The starting design is a nanobody (VHH) set against the helices and loops of its target, an excisionase-family DNA binding domain-containing protein from Eubacteriales. All structures and outcomes here are computed predictions, and none comes from an assay.

Target sequence: MEAMAMKAPEGVFRDYPDVVSVDELCRMLNISTATAYRLLKEQKIDSLRIGHVYKIPKLYVMKYLHLVS

Starting design: EVQLVESGGGLVQPGGSLTLSCAASGFISNIALMAWYRQAPGKKRELVAGILAGGNTFYMDSVKGRFTISRDNAKNSVYLQMNSLRAEDTAVYYCATRAVISGELVRVWGQGTLVTVSS

A model of the two together, with the target as the first chain:
Amino acid sequence: MEAMAMKAPEGVFRDYPDVVSVDELCRMLNISTATAYRLLKEQKIDSLRIGHVYKIPKLYVMKYLHLVS
Amino acid sequence: EVQLVESGGGLVQPGGSLTLSCAASGFISNIALMAWYRQAPGKKRELVAGILAGGNTFYMDSVKGRFTISRDNAKNSVYLQMNSLRAEDTAVYYCATRAVISGELVRVWGQGTLVTVSS
């Protein structure tokens, strides 16, 4: 049975950590803070919410951009 | 209305070079990514190269070192310089852009330009 694997090109967002903040997400997608929180609250980008803080795996940002097959 | 128009495809011998161009017309803001994809006969469309809003570039391993993506913001254009072409590079090449507008991912594709690498 083949598990689903997410594969991204090397070097995409190379200057960003593996888990990004909302501020980093804004820079990655070229969006406002308000738009970033909307995407997260509506679950258009998968994330982890720890208390009041979102932690967003960089791979899920790439998935949102359709860079992961 | 936003349109992407690719050009520069054609027939080329192995080892040859081509430059593909992608011009965007109409209004588009908040671009996160401009990218090239290709679809070979009988295969799924695959990512080739991209350029991010911050200017960083990335390439699939199969083209790294042979292809170069660049952007001219003044002309709203993206280019793909393809060198050392091989038969396996034969495909329809598509320009794509990704932008987040009003909380939605806007995805625009060009119509494609055919690149044939053959003797």
């Amino acid at each position: 049975m083949e598990a689903m694997a997410m594969k991204a090109p090397e070097g995409v967002f190379r200057d960003y950590p593996d888990v990004v903040s909302v501020d980093e997400l804004c820079r990655m997608l070229n969006i406002s803070t308000a738009t970033a929180y909307r995407l997260l609250k509506e679950q258009k980008i998968d994330s982890l919410r720890i208390g009041h803080v979102y932690k967003i795996p960089k791979l899920y940002v790439m998935k949102y951009l359709h860079l992961v097959s | 209305e936003v349109q992407l128009v690719e050009s520069g495809g054609g027939l080329v011998q192995p080892g040859g070079s081509l430059t593909l161009s992608c011009a965007a017309s109409g209004f588009i803001s908040n671009i996160a990514l401009m990218a090239w994809y290709r679809q070979a006969p009988g295969k799924k469309r695959e990512l080739v190269a991209g350029i991010l809003a911050g200017g960083n570039t990335f390439y699939m391993d199969s083209v790294k070192g042979r292809f170069t993506i660049s952007r001219d913001n003044a002309k709203n254009s993206v280019y793909l310089q393809m060198n050392s072409l091989r038969a396996e590079d034969t495909a329809v090449y598509y320009c794509a852009t990704r932008a987040v507008i009003s909380g939605e991912l806007v995805r625009v594709w060009g119509q494609g330009t055919l690149v044939t690498v053959s003797s």

Numbering is sequential along each chain. In the binder's CDR3, Val100 rests on target Leu29, Ile31 and Tyr64, Leu105 on target Tyr64 and Leu65, and Arg107 on target His66, while Glu104 forms a salt bridge with target Lys44. CDR1 meets target Leu29, Asn30 and Leu67. CDR2 and nearby framework residues lie along the target loop from Pro9 to Arg14. Each variant is built from and compared with the best design so far, called the template.

Problem. What happens to binding if we go with Ala32→Trp/Leu105→Phe?

Solution. Predicted binding gets much weaker. In the template, binder Ala32 touches target Leu29, and binder Leu105 lies on target Tyr64 and Leu65. The variant cannot be placed reliably, so its contacts are unknown. Crowding is plausible, but neither change can be singled out.

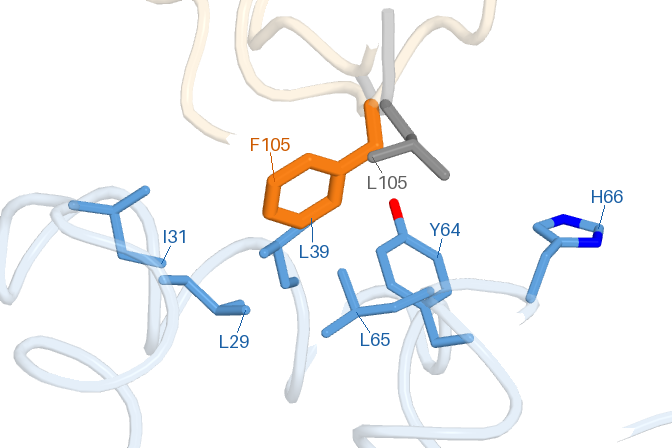
Leu105→Phe near target Tyr64 and Leu65, with the old side chain gray, the new one orange and target residues blue. Throughout, dashed lines are the polar contacts of just the one model drawn; the text goes by what most predictions agree on, which may be fewer bonds.

Problem. Does Ala32→Tyr/Leu105→Tyr/Arg107→Ser leave binding intact?

Solution. No, it impairs predicted binding, and no dependable pose emerges. Binder position 32 again gains a ring where a methyl group met target Leu29, and serine may be too short to replace arginine's hydrogen bond to target His66.

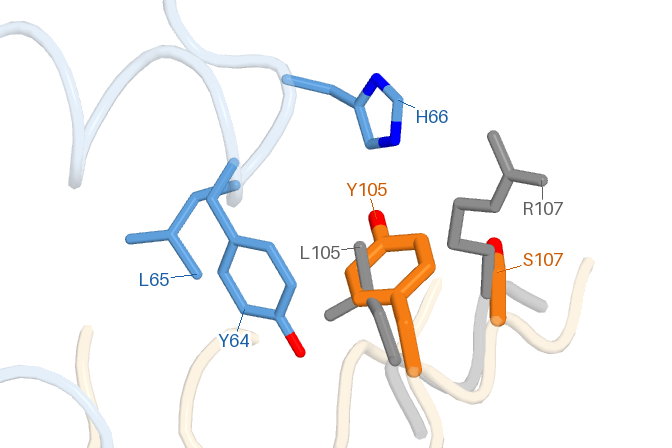
Leu105→Tyr/Arg107→Ser beside target Tyr64, Leu65 and His66.

Problem. If Leu105→Phe/Arg107→Tyr were adopted, would it be worth keeping?

Solution. Yes, predicted binding improves greatly, and this becomes the template. The pose shifts. Binder Phe105 gives up leucine's backbone hydrogen bond to target Tyr64 but nestles among target Leu29, Ile31, Leu39 and Tyr64, a nonpolar patch that plausibly suits a ring. Binder Tyr107 lies on target His66 without arginine's hydrogen bond. Elsewhere, binder Arg98 gains a hydrogen bond to target Tyr64, while binder Val100 loses some packing. The two changes share the credit.

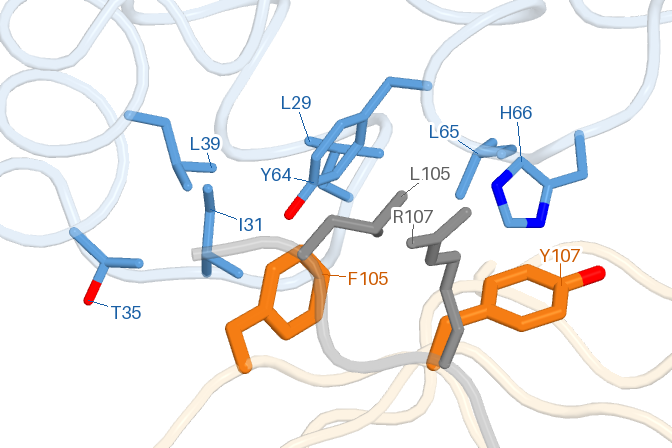
Leu105→Phe/Arg107→Tyr near target Leu29, Ile31, Leu39, Tyr64 and His66, with the old binder laid onto the new pose.

Problem. Would swapping the template for Asn30→Val/Ala32→Ile/Phe58→His improve our design?

Solution. No, a large setback is predicted, with no trustworthy pose. Valine lacks the amide with which binder Asn30 could bond to the backbone of target Asn30. Isoleucine adds bulk beside target Leu29, and histidine may be too polar for target Pro9, Val12 and Leu67, which phenylalanine covers.

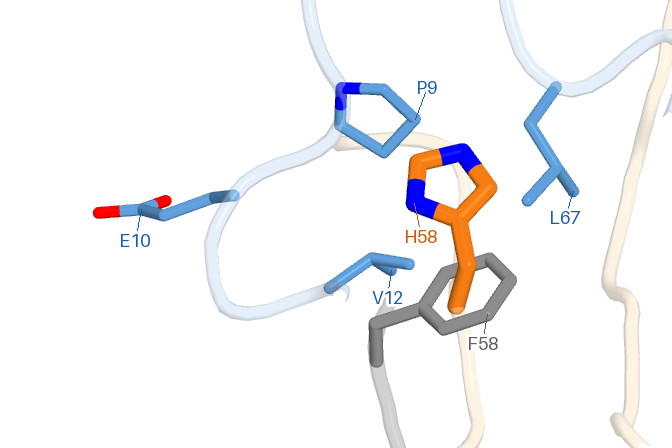
Phe58→His beside target Pro9, Val12 and Leu67.

Problem. What happens to binding with Met34→Glu/Arg98→Pro/Phe105→Leu?

Solution. It is predicted to weaken sharply. In a shifted pose, binder Pro98 loses arginine's hydrogen bonds to target Tyr64 and only grazes target Leu65. Binder Leu105 leaves target Leu29, Ile31 and Leu39, lying along target Tyr64 to His66. Both losses may matter. Binder position 34 has no lasting contact either way.

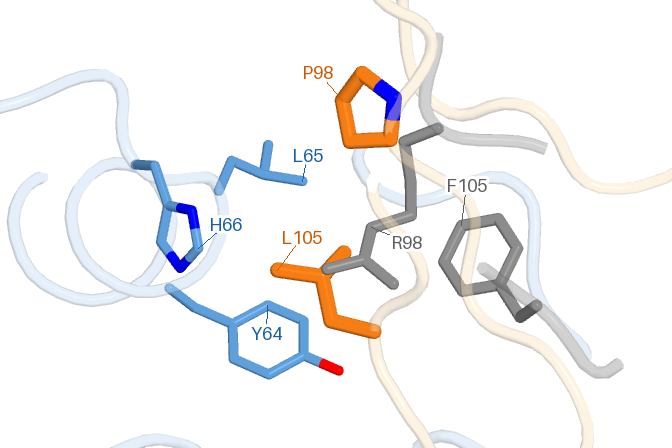
Arg98→Pro/Phe105→Leu near target Tyr64, Leu65 and His66, with the old binder laid onto the new pose.

Problem. Does Arg98→Tyr/Phe105→Met/Tyr107→Gln leave binding intact?

Solution. No, it severely impairs modelled binding. Binder Tyr98 touches target Leu65 and His66 but drops the hydrogen bonds to target Tyr64. Binder Met105 keeps only Tyr64 from the target's nonpolar patch, and binder Gln107 trades packing on target His66 for a hydrogen bond. Poorer nonpolar burial is a possible cause.

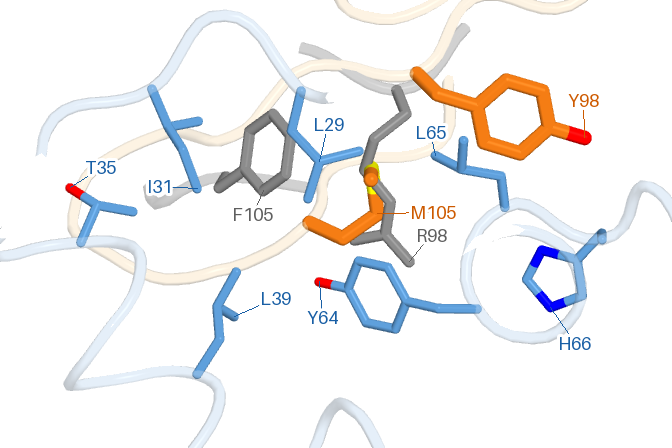
Arg98→Tyr/Phe105→Met near target Leu39, Tyr64, Leu65 and His66.

Problem. Would Leu52→Phe/Arg98→Asn/Phe105→Tyr be worth keeping?

Solution. No, predicted binding declines steeply. Binder Phe52 keeps target Val12 and Phe13 and adds Leu67, but binder Asn98 loses the hydrogen bonds to target Tyr64. Binder Tyr105 meets the same patch as phenylalanine, where its hydroxyl may be costly to bury.

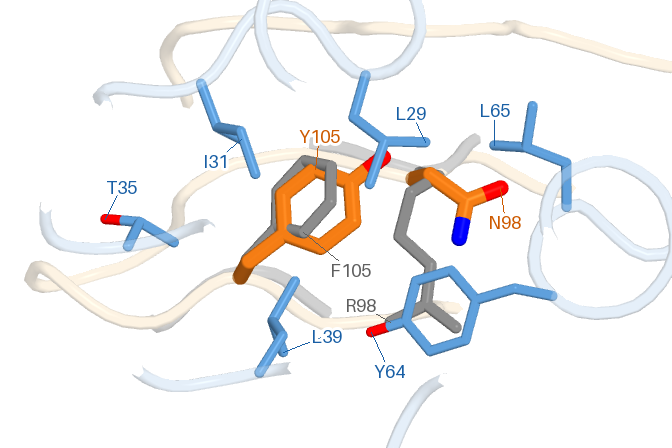
Arg98→Asn/Phe105→Tyr near target Leu29, Ile31, Leu39 and Tyr64.

Problem. Would swapping the template for Ser29→Pro/Arg98→Gly/Gly103→Leu improve our design?

Solution. Yes, an improvement is predicted, and this becomes the template. Where glycine had no steady partner, binder Leu103 packs against target Arg38, Leu39, Glu42 and Lys44 and makes a backbone hydrogen bond to target Tyr64. Long charged side chains have nonpolar stems that can suit leucine. This may offset the loss of binder Arg98's bonds, although no change is isolated. Binder Pro29 and Gly98 make no steady contact.

The pose also shifts. Binder Asn56 and Thr57 form hydrogen bonds with target Phe13 and Arg14, respectively. Binder Phe105 now rests on target Tyr64 and Leu65, with a backbone hydrogen bond to the former.

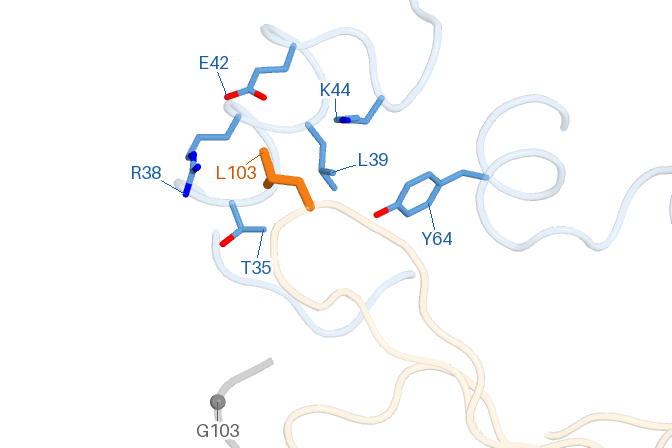
Gly103→Leu near target Arg38, Leu39, Glu42, Lys44 and Tyr64, with the old binder laid onto the new pose.

Problem. What happens to binding if we go with Leu33→Tyr/Phe58→Leu/Val100→Ile?

Solution. Computed binding gets much weaker, and the pose is uncertain. In the template, binder Leu33 brushes target Leu67, binder Phe58 covers target Pro9 and Val12, and binder Val100 meets target Leu29, Ile31 and Tyr64. The replacements remain largely nonpolar, so shape may be the difficulty.

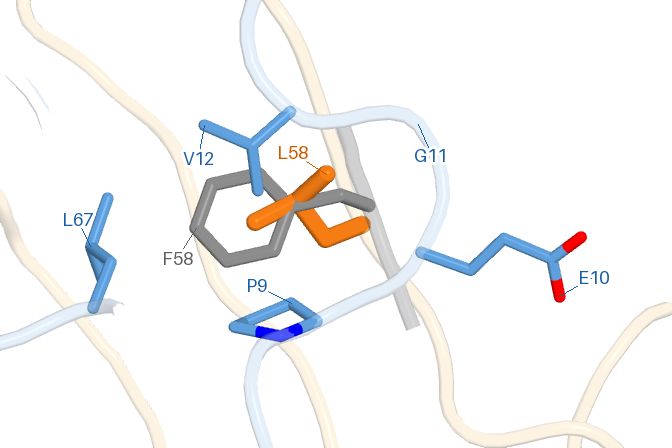
Phe58→Leu beside target Pro9 and Val12.

Problem. Does Ala32→Leu/Asn56→Asp leave binding intact?

Solution. No, predicted binding suffers badly. Binder Leu32 reaches target Leu65 as well as Leu29, and binder Asp56 gains a salt bridge to target Arg14. However, asparagine's bond to the target Phe13 backbone disappears, as do the backbone hydrogen bonds of binder Ile31 and Thr57. The new contacts may come at the expense of overall fit.

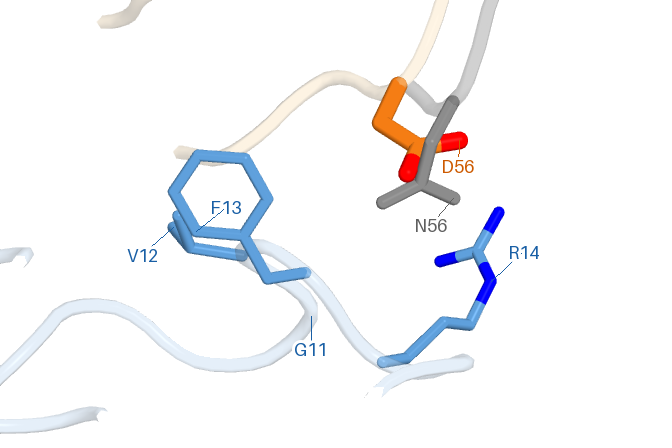
Asn56→Asp beside target Phe13 and Arg14.

Problem. If Val100→Ile/Phe105→Pro were adopted, would it be worth keeping?

Solution. No, modelled binding declines greatly. Binder Ile100 loses target Leu29. Binder Pro105 loses target Leu65 and the backbone hydrogen bond to target Tyr64, consistent with proline having no amide hydrogen. Binder Tyr107 also stops packing against target His66.

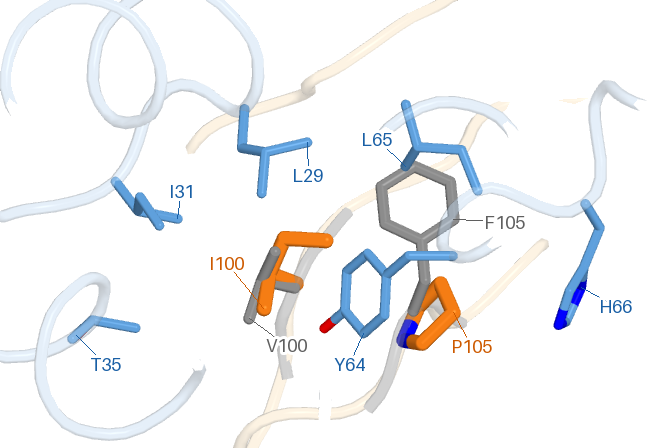
Val100→Ile/Phe105→Pro near target Leu29, Ile31, Tyr64 and Leu65.

Problem. Would replacing the template with Leu52→Val/Phe58→Lys improve our design?

Solution. No, a major setback is predicted. Binder Val52 keeps target Phe13 and adds Val12, but binder Lys58 leaves target Pro9 and merely skims target Glu10 and Val12. The pose shifts, and binder Asn56 loses its hold on the loop. A nearby opposite charge seems a poor substitute for ring packing.

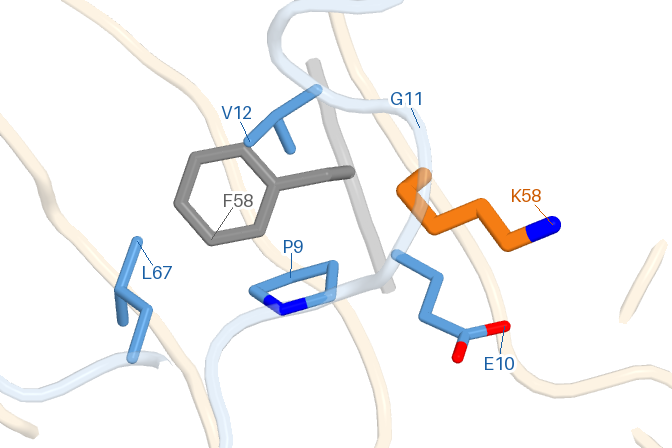
Phe58→Lys beside target Pro9, Glu10 and Val12.

Problem. What happens to binding with Leu52→Ile/Phe105→Tyr?

Solution. It is predicted to get far weaker. Binder Ile52 still meets target Phe13. Binder Tyr105 retains phenylalanine's contacts, adding target His66 and a hydrogen bond to the target Leu65 backbone. The cost may lie elsewhere: binder Leu103 loses target Glu42 and Lys44, and binder Asn56 its bond to target Phe13.

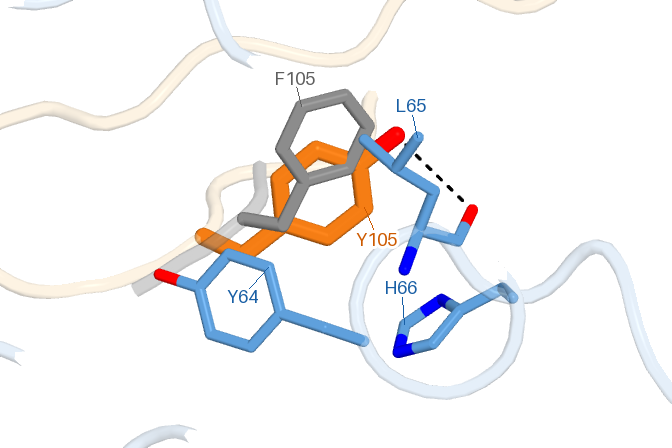
Phe105→Tyr beside target Tyr64, Leu65 and His66.

Problem. Does Ile31→Asn/Phe58→Ser leave binding intact?

Solution. No, it strongly impairs predicted binding. Binder Asn31 touches target Asn30 without the former backbone hydrogen bond. Binder Ser58 meets target Val12 and Phe13, but both it and binder Leu47 lose target Pro9. Uncovering that proline may contribute.

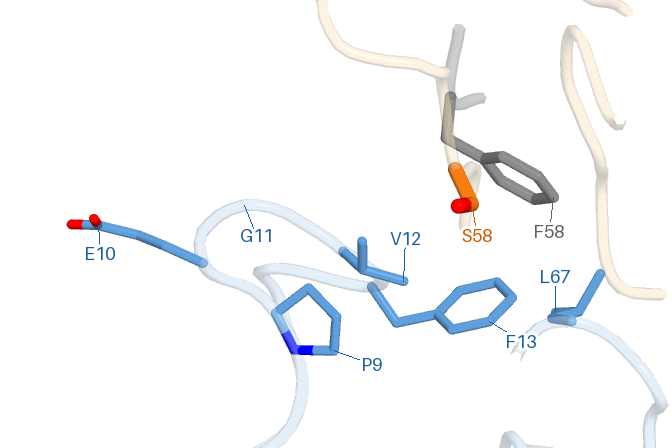
Phe58→Ser beside target Pro9, Val12 and Phe13.

Problem. Would Met34→Glu/Gly54→Ser/Glu104→Asp be worth keeping?

Solution. Not especially; predicted binding barely changes, so the template stays. Binder positions 34 and 54 have no steady contact before or after, and the shorter Asp104 preserves the salt bridge to target Lys44. That probably explains the tolerance.

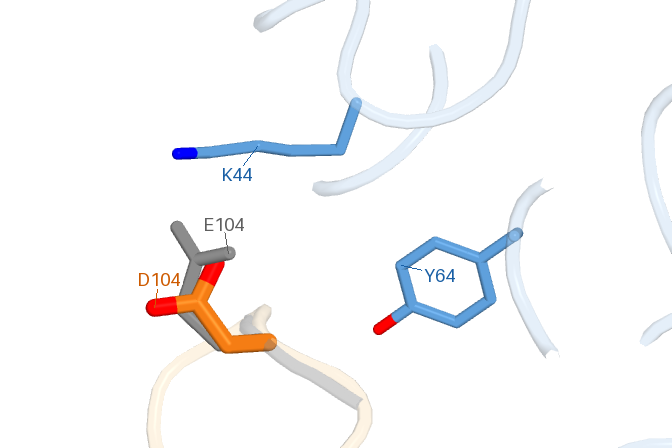
Glu104→Asp beside target Lys44 and Tyr64.

Problem. Would swapping the template for Leu103→Trp/Phe105→Ile/Tyr107→Trp improve our design?

Solution. No, it is a large predicted setback. Binder Trp103 and Ile105 keep their predecessors' partners. Binder Trp107 packs against target Leu65 and His66, with a hydrogen bond to the histidine replacing one to the leucine's backbone. These similar contacts do not explain the decline.

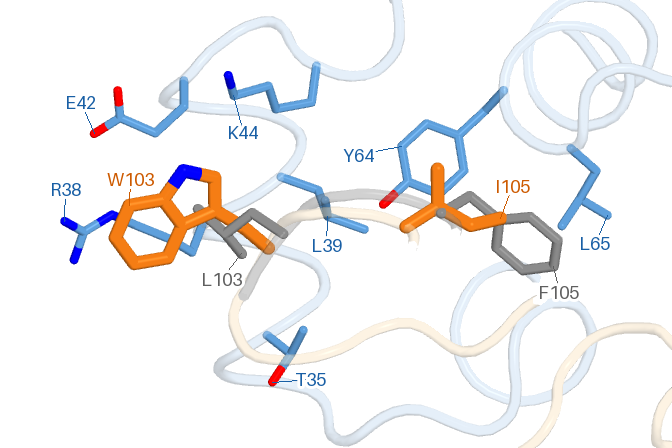
Leu103→Trp/Phe105→Ile near target Arg38, Leu39, Glu42, Lys44 and Tyr64.

Problem. What happens to binding if we go with Ala32→Trp/Thr57→Tyr/Glu104→Leu?

Solution. Predicted binding falls sharply, with no reliable pose. Leucine cannot form the salt bridge to target Lys44, and tryptophan may crowd target Leu29. Whether binder position 57 keeps its backbone hydrogen bond to target Arg14 is unknown.

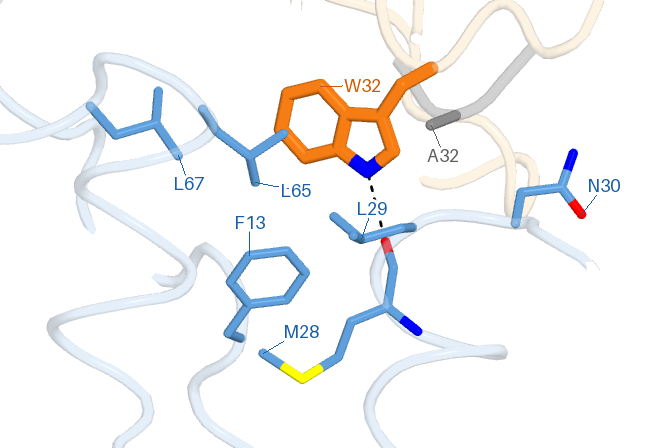
Ala32→Trp near target Leu29, Asn30 and Leu65.

Problem. Does Phe58→Tyr/Phe105→Glu/Tyr107→Phe leave binding intact?

Solution. No, computed binding is far poorer, and the variant cannot be placed with confidence. Glutamate puts a charge where a ring lay on target Tyr64 and Leu65. Binder position 107 loses the hydroxyl that likely bonded to the target Leu65 backbone, while binder position 58 gains one where the ring covered target Pro9 and Val12. Any of these could contribute.

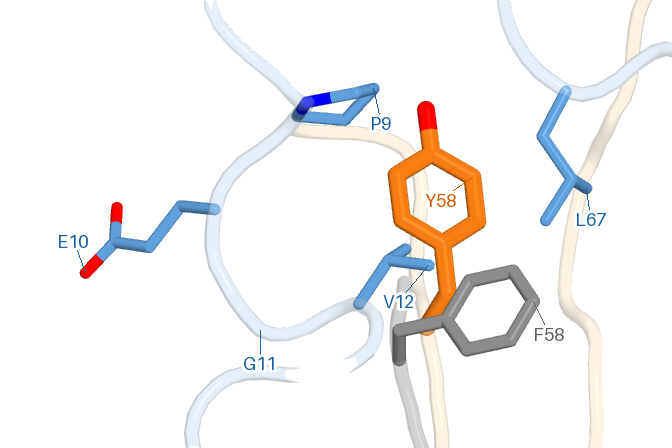
Phe58→Tyr beside target Pro9, Glu10 and Val12.

The best design overall carries Ser29→Pro/Arg98→Gly/Gly103→Leu/Leu105→Phe/Arg107→Tyr. It is predicted to bind far better than the start, and its interface is modelled with confidence.

Final design: EVQLVESGGGLVQPGGSLTLSCAASGFIPNIALMAWYRQAPGKKRELVAGILAGGNTFYMDSVKGRFTISRDNAKNSVYLQMNSLRAEDTAVYYCATGAVISLEFVYVWGQGTLVTVSS

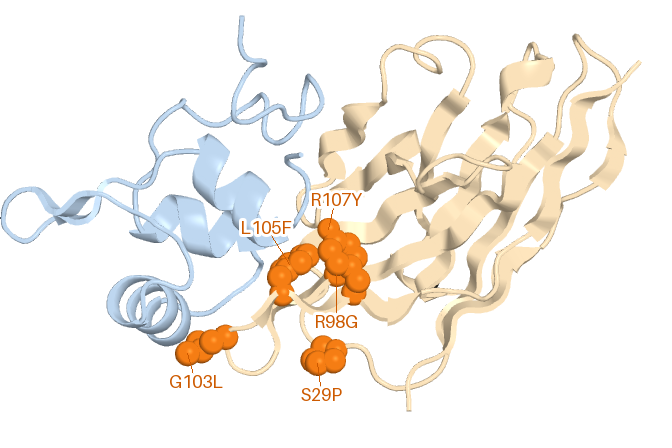
The final complex, with the target pale blue, the binder pale orange and side chains that differ from the start as orange spheres.

The predictions favor a binder whose CDR3 covers the surface around target Tyr64. Changes always came in groups, so preferences at single positions are inferences. The favored binder residues are a compact Val100 on target Leu29 and Ile31, a nonpolar Leu103 among target Arg38, Leu39, Glu42 and Lys44, an aromatic Phe105 on target Tyr64 and Leu65, and Tyr107 on target His66. Either acidic residue at binder position 104 appears to serve target Lys44.

Outside CDR3, the predictions favor the binder's small Ala32 against target Leu29, its Phe58 over target Pro9 and Val12, and its Leu52 on target Phe13, along with the hydrogen bonds of binder Ile31, Asn56 and Thr57. They argue against enlarging binder position 32 or replacing phenylalanine at binder positions 58 and 105, even with tyrosine, since every variant that does so fares worse. They also caution against adding a local contact when it disturbs established packing and hydrogen bonds elsewhere.